# Mutants of a minibinder against a DsrH/TusB family protein

The target was a DsrH/TusB family sulfur metabolism protein from unclassified Psychrosphaera.

Target sequence: MTTTNSLHILFTSDQWNNVKQLLSSGDKVVFTQDAVYRLPTIKPIDNISFFARELDCSARHIRENEHFEMINDLQWVEFCESANNILSW

Starting binder sequence: GDRVRFFFHRGNNAALARGEVAGRTYLFLATVDRERVNPDGTVTVEVIARDRNTDDLYYFDATVPLSQLAPDADVYVDIDLPPDLERLRRR

Folding the sequences together gives this model.
Amino acid sequence: MTTTNSLHILFTSDQWNNVKQLLSSGDKVVFTQDAVYRLPTIKPIDNISFFARELDCSARHIRENEHFEMINDLQWVEFCESANNILSW
Amino acid sequence: GDRVRFFFHRGNNAALARGEVAGRTYLFLATVDRERVNPDGTVTVEVIARDRNTDDLYYFDATVPLSQLAPDADVYVDIDLPPDLERLRRR
């Protein structure tokens, strides 16, 4: 059995409610493309880390807030490379 | 030119691949938005290539038929690499 944390990548704004139901402690969620439109209303979830690609936020005028971290493209590639399991939405 | 093969697991919009270009090893990350279909029925696959030694990033696009990216199957997507990858660098 593979261990530990999944990386959830969201590409669209309408999948967040589905992803929320599948999160496990220690998971990371990266909002990309149109999914970043969910970030202004996102609420913290214990032991879940939220991230967004800087490029997508800039293009859509999404401001940073205390509930997620913007990541640059090097971090983005590193997140995908280091993940034990990647799920995309 | 050289070619890289990405393995997209069922339903995934992202895939990783490793390869070598001109003696340098790269990690490639391909992403696709299946909802953005080009007028000719293809989709754009955006690729970020990270040089594994320098962490320099290079960017390029490819197009594939939408039908090649069936969301209910595991699929391989072959993408031709640009011949001068280093000219595509962005920071």

Nothing was measured in the laboratory; every structure and every effect described here was a computed prediction.

## E35R

The E35R mutation was predicted to strengthen binding, and the mutant became the working design. In a binder loop, Glu35 had only grazed target Thr12, whereas arginine also brushed target Phe11, Gln15 and Trp89. Its longer reach or opposite charge may have helped, although these contacts were all faint.

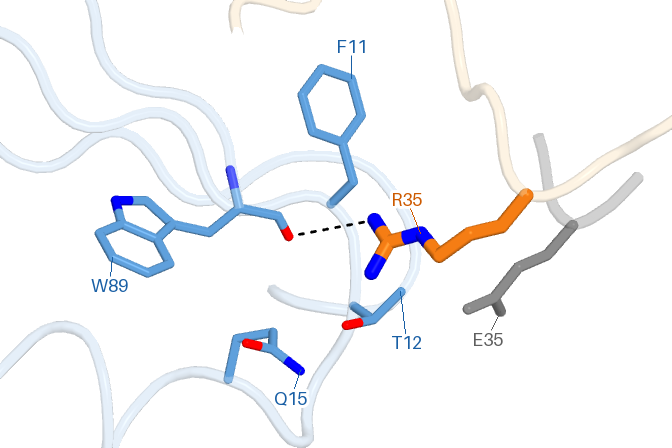
E35R beside target Phe11, Thr12, Gln15 and Trp89, with the old side chain gray, the new one orange and target residues blue. Only one of the repeated predictions is pictured each time, with dashes for its possible hydrogen bonds; a bond that most other predictions lack is treated as absent in the text.

## G11M + R18E + R50F + L57F

This combination was predicted to weaken binding greatly and was discarded. The mutant could not be placed reliably on the target, so its contacts were unknown. Previously, binder Arg18 and Arg50 had formed salt bridges to target Glu81, and binder Leu57 had rested against target Asp73 and Leu74. Removing positive charge opposite this acidic surface was a plausible cause, but no mutation was tested alone.

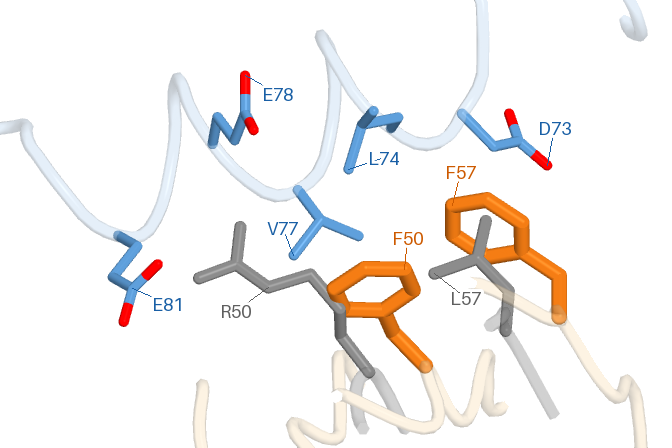
R50F and L57F with target Asp73, Leu74, Val77, Glu78 and Glu81.

## D55L

Predicted binding strengthened with D55L, which was carried forward. On the binder's fifth strand, leucine touched target Leu74 more lightly than aspartate had, and binder Arg52 lost its salt bridge to target Glu81, so the new contacts did not explain the gain. Relief of repulsion was one possibility, since Asp55 had lain near target Glu78 in the starting model.

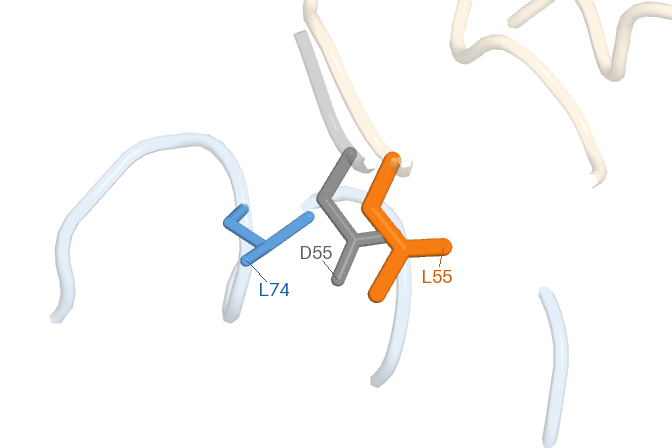
D55L beside target Leu74.

## A14G

A14G was predicted to weaken binding sharply, and alanine was retained. Ala14, on the binder's second strand, had lightly touched target Ile9 and Ser88; glycine kept only the latter contact. A new hydrogen bond from binder Arg35 to target Thr12 did not compensate. Deleting the methyl group probably left a gap beside nonpolar Ile9, and glycine may also have loosened the strand.

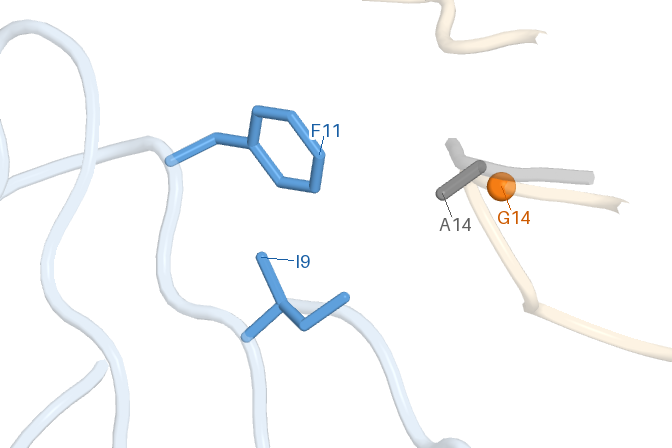
A14G with target Ile9 and Phe11.

## I48F + L55K

Together, I48F + L55K were predicted to weaken binding substantially, leaving the working design unchanged. On the binder's fourth strand, Phe48 extended the isoleucine's contact with target Val77 to Asp73 and Trp76, while Lys55, like leucine, only skimmed target Leu74. However, binder Tyr59 lost its hydrogen bond and packing with target Asp73, suggesting that the larger ring crowded this area. Near target Arg53, binder Glu46 gained a salt bridge, but binder Arg90 brought a like charge close.

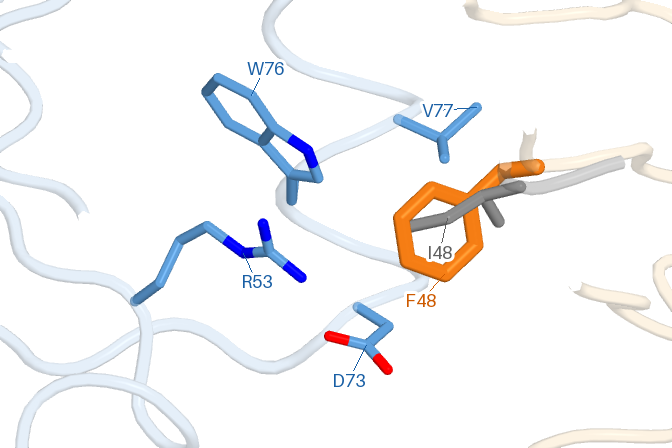
I48F with target Arg53, Asp73, Trp76 and Val77.

## L27Y + L69I

The L27Y + L69I mutant had weaker predicted binding and was set aside. Tyr27, on the binder's third strand, lay against target Glu81 as leucine had, and binder loop position 69 made no lasting target contact with either side chain. Binder Ile48 even gained packing on target Asp73. The contacts offered no clear reason for the decline.

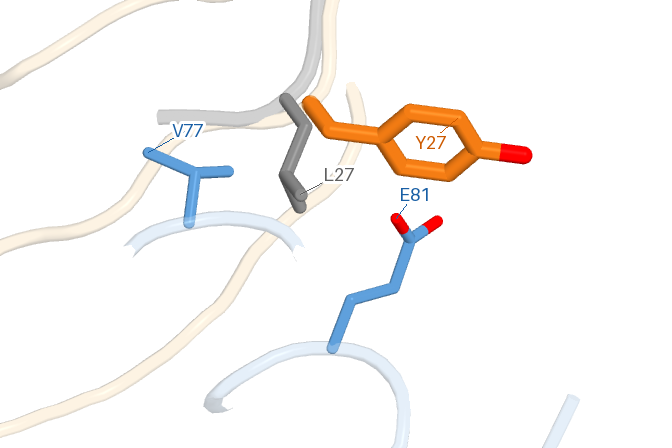
L27Y with target Val77 and Glu81.

## F7L + A14I + L27T + Y58Q

These mutations were predicted to strengthen binding and all entered the working design. Binder Ile14 packed against target Ile9, Trp76 and Cys80, apparently filling a hydrophobic pocket that alanine had hardly reached. Binder Thr27 replaced leucine's packing on target Glu81 with a hydrogen bond, a natural role for a hydroxyl beside a carboxylate, and binder Arg52 regained its salt bridge there. Binder positions 7 and 58 made no persistent target contact. This mutant alone could not apportion the gain.

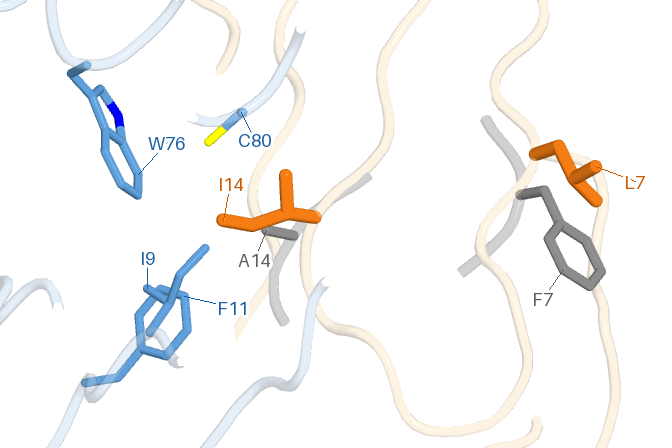
A14I and F7L with target Ile9, Phe11, Trp76 and Cys80.

## N12R + L16A + R36E + Y59F

A large weakening of binding was predicted for this set, which was not kept. Binder Arg12 leaned on target Ser88 in place of the asparagine's hydrogen bond to the target Ile86 backbone. Binder Ala16 gave up leucine's packing on target Cys80 and Glu81, and binder Phe59 touched target Asp73 but lacked the hydroxyl to hydrogen-bond with it. Binder position 36 stayed out of contact. The losses may have been cumulative.

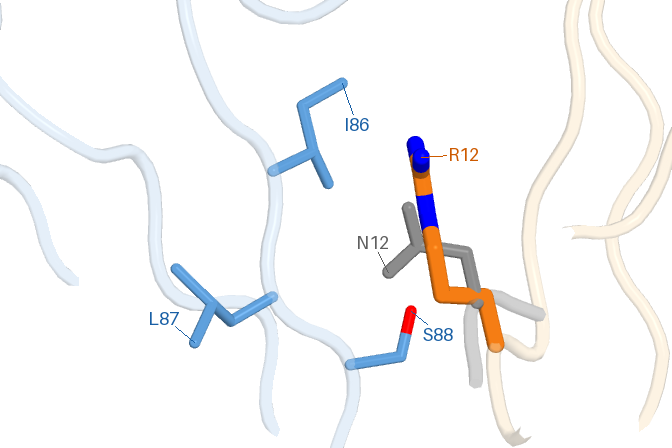
N12R with target Ile86, Leu87 and Ser88.

## L16M + R50I

L16M + R50I was predicted to weaken binding, so the working design stood. Binder Met16 preserved the packing on target Cys80 and Glu81. Ile50, on the binder's fourth strand, still packed on target Leu74 and Val77 but could not form the arginine's salt bridges to Glu78 and Glu81. Lost charge pairing was the likelier cause, as arginine offered both a nonpolar stem and a positive tip.

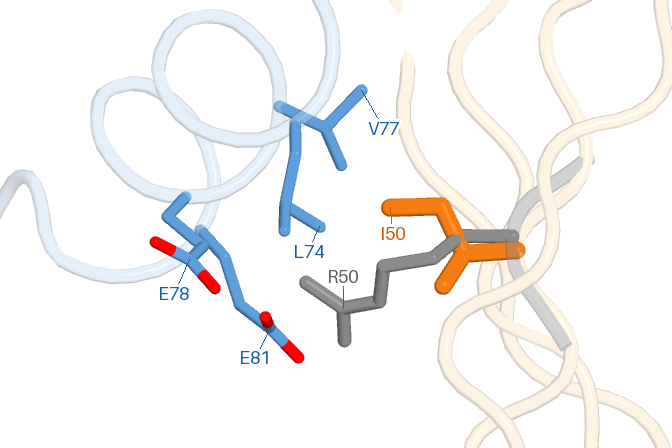
R50I with target Leu74, Val77, Glu78 and Glu81.

## R18F + E46L + I48V + R52K

Binding was predicted to weaken with this combination, and it was dropped. Binder Val48 kept the contact with target Val77, binder Lys52 kept the salt bridge to target Glu81, and binder Phe18 newly packed on that glutamate. Binder position 46 had no stable contact before or after. Apart from binder Asn13 losing its packing on target Ser88, little in the contacts accounted for the result.

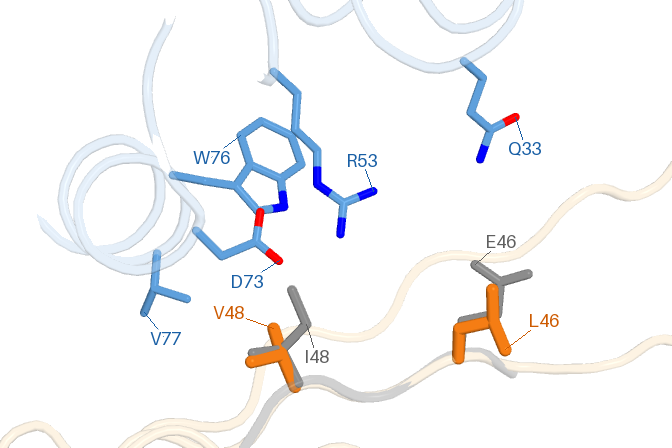
I48V and E46L with target Gln33, Arg53, Asp73, Trp76 and Val77.

## N12A + S67A

This pair of binder loop mutations was predicted to strengthen binding and was adopted. Ala12 gave up the hydrogen bond to the target Ile86 backbone and merely grazed target Ser88, while position 67 remained out of contact. Elsewhere, binder Ile48 and Tyr59 gained packing on target Asp73, and binder Thr27 replaced Leu16 in packing on target Glu81. The binder may have settled differently, but the direct contacts did not explain the improvement.

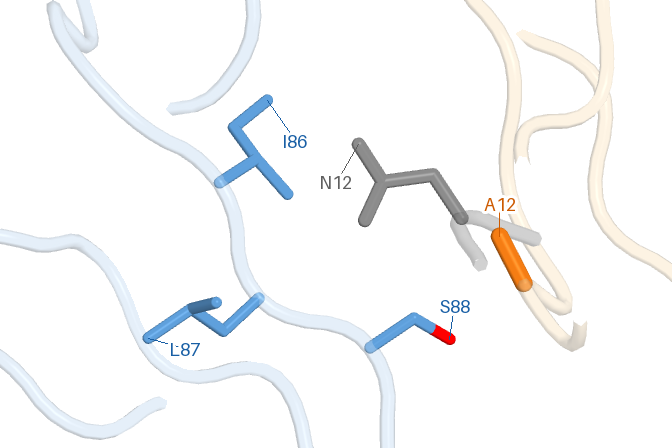
N12A with target Ile86, Leu87 and Ser88.

## V32M + R50Q + R52A + L55A

These changes were predicted to weaken binding and were not carried forward. Binder Gln50 only brushed target Leu74, Val77 and Glu81, and neither it nor binder Ala52 could retain a salt bridge to Glu81. Binder Met32 lost a faint contact with target Gln33, while binder Ala55 still skimmed target Leu74. As with the other mutants lacking Arg50, poorer charge complementarity seemed a likely contributor.

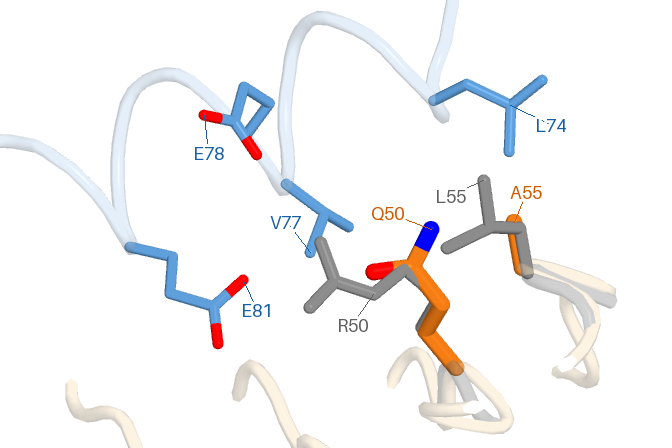
R50Q and L55A with target Leu74, Val77, Glu78 and Glu81.

## A12N + I14A + T27L + V32G

This mutant, which restored three starting residues, was predicted to weaken binding severely and was rejected. Binder Ala14 lost the isoleucine's packing on target Ile9, Phe11 and Trp76. Binder Leu27 could not hydrogen-bond to target Glu81, the salt bridge from binder Arg52 disappeared, and binder Gly32 no longer reached target Gln33. Binder Asn12 formed hydrogen bonds to the target backbone at Ile86 and Ser88, apparently too little to offset these losses.

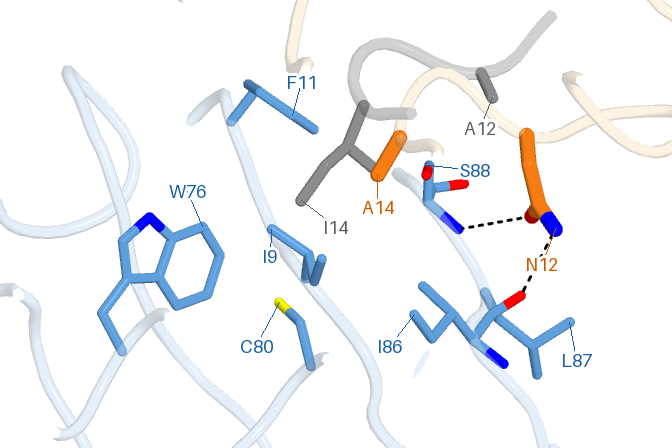
I14A and A12N with target Ile9, Phe11, Trp76, Cys80, Ile86, Leu87 and Ser88.

## G11Q + N13M + I14L + R35E

Weaker binding was predicted for this set, and the working design was kept. Binder Leu14 packed on target Ile9 and Cys80 but missed Phe11 and Trp76, suggesting that shape mattered as well as hydrophobicity. Binder Glu35 only grazed target Thr12, where arginine had packed. Binder Met13 preserved the backbone hydrogen bond to target Ser88 and the packing on Phe11, and binder Gln11, like glycine, hardly touched Ser88. Positions 14 and 35 were thus the likelier contributors.

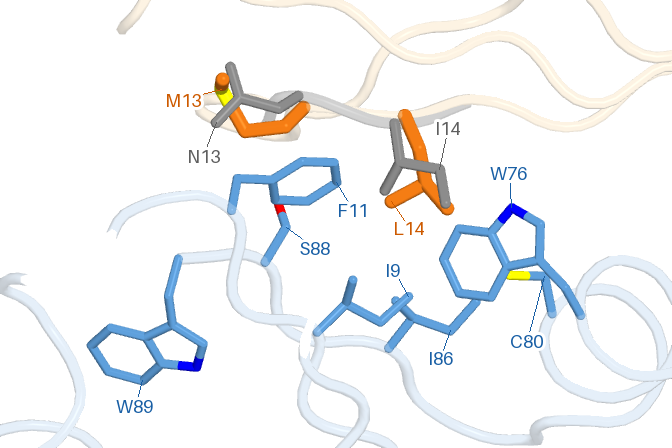
I14L and N13M with target Ile9, Phe11, Trp76, Cys80, Ile86, Ser88 and Trp89.

## L29S + Y59W

The L29S + Y59W pair was predicted to weaken binding and was not retained. Leu29, on the binder's third strand, had packed against target Trp76, Val77 and Cys80; the small, polar serine made only glancing contact with the first two. Binder Trp59 maintained both the hydrogen bond and the packing with target Asp73, pointing to lost hydrophobic burial at position 29 as the more probable cause.

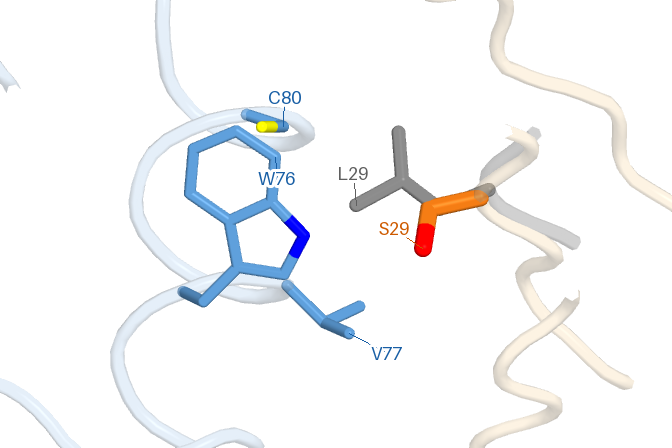
L29S with target Trp76, Val77 and Cys80.

## I14A

On its own, I14A was predicted to weaken binding greatly, and isoleucine stayed. Binder Ala14 only lightly touched target Ile9 and Ser88, whereas isoleucine had packed on Ile9, Phe11 and Trp76. This mutant isolated the importance of position 14 and supported the inference that the pocket needed filling.

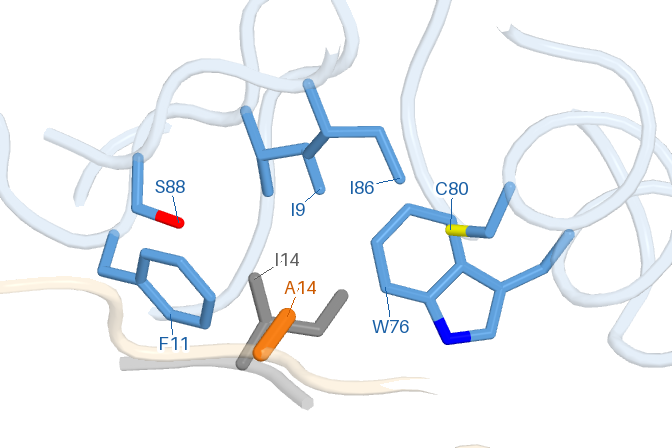
I14A with target Ile9, Phe11, Trp76, Cys80, Ile86 and Ser88.

## Final design and target preferences

The best design carried F7L + N12A + A14I + L27T + E35R + D55L + Y58Q + S67A. Its modelled interface was confident, and its predicted binding was far stronger than that of the starting design.

Final binder sequence: GDRVRFLFHRGANIALARGEVAGRTYTFLATVDRRRVNPDGTVTVEVIARDRNTLDLQYFDATVPLAQLAPDADVYVDIDLPPDLERLRRR

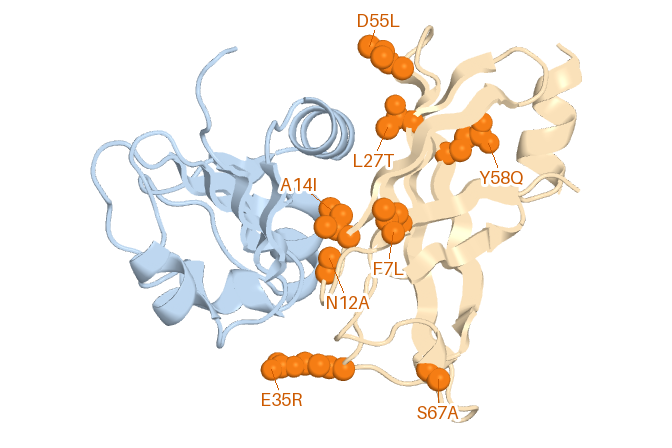
The final complex, with the target pale blue, the binder pale orange and side chains that differ from the start as orange spheres.

The predictions favored nonpolar side chains from the binder's strands against the target's hydrophobic patch. The clearest case was binder Ile14, against target Ile9, Phe11 and Trp76. Binder Leu16, Leu29, Ile48 and Leu57 extended the packing across target Leu74, Trp76, Val77 and Cys80.

At the target's acidic residues, the predictions favored positive charges and hydrogen-bond donors: binder Arg50, Arg52 and Thr27 for Glu81, and binder Tyr59 for Asp73. Single mutations also supported binder Arg35 beside target Thr12, and leucine over aspartate at binder position 55. The binder's backbone at position 13 hydrogen-bonded to target Ser88, whereas a hydrogen bond from position 12 appeared dispensable.

The predictions argued most firmly against alanine or glycine at binder position 14. With less certainty, because other mutations accompanied them, they also disfavored removing the charge at position 50, shrinking the side chains at 16 or 29, placing an aromatic ring at 27 or 48, and losing the hydrogen-bond donor at 59.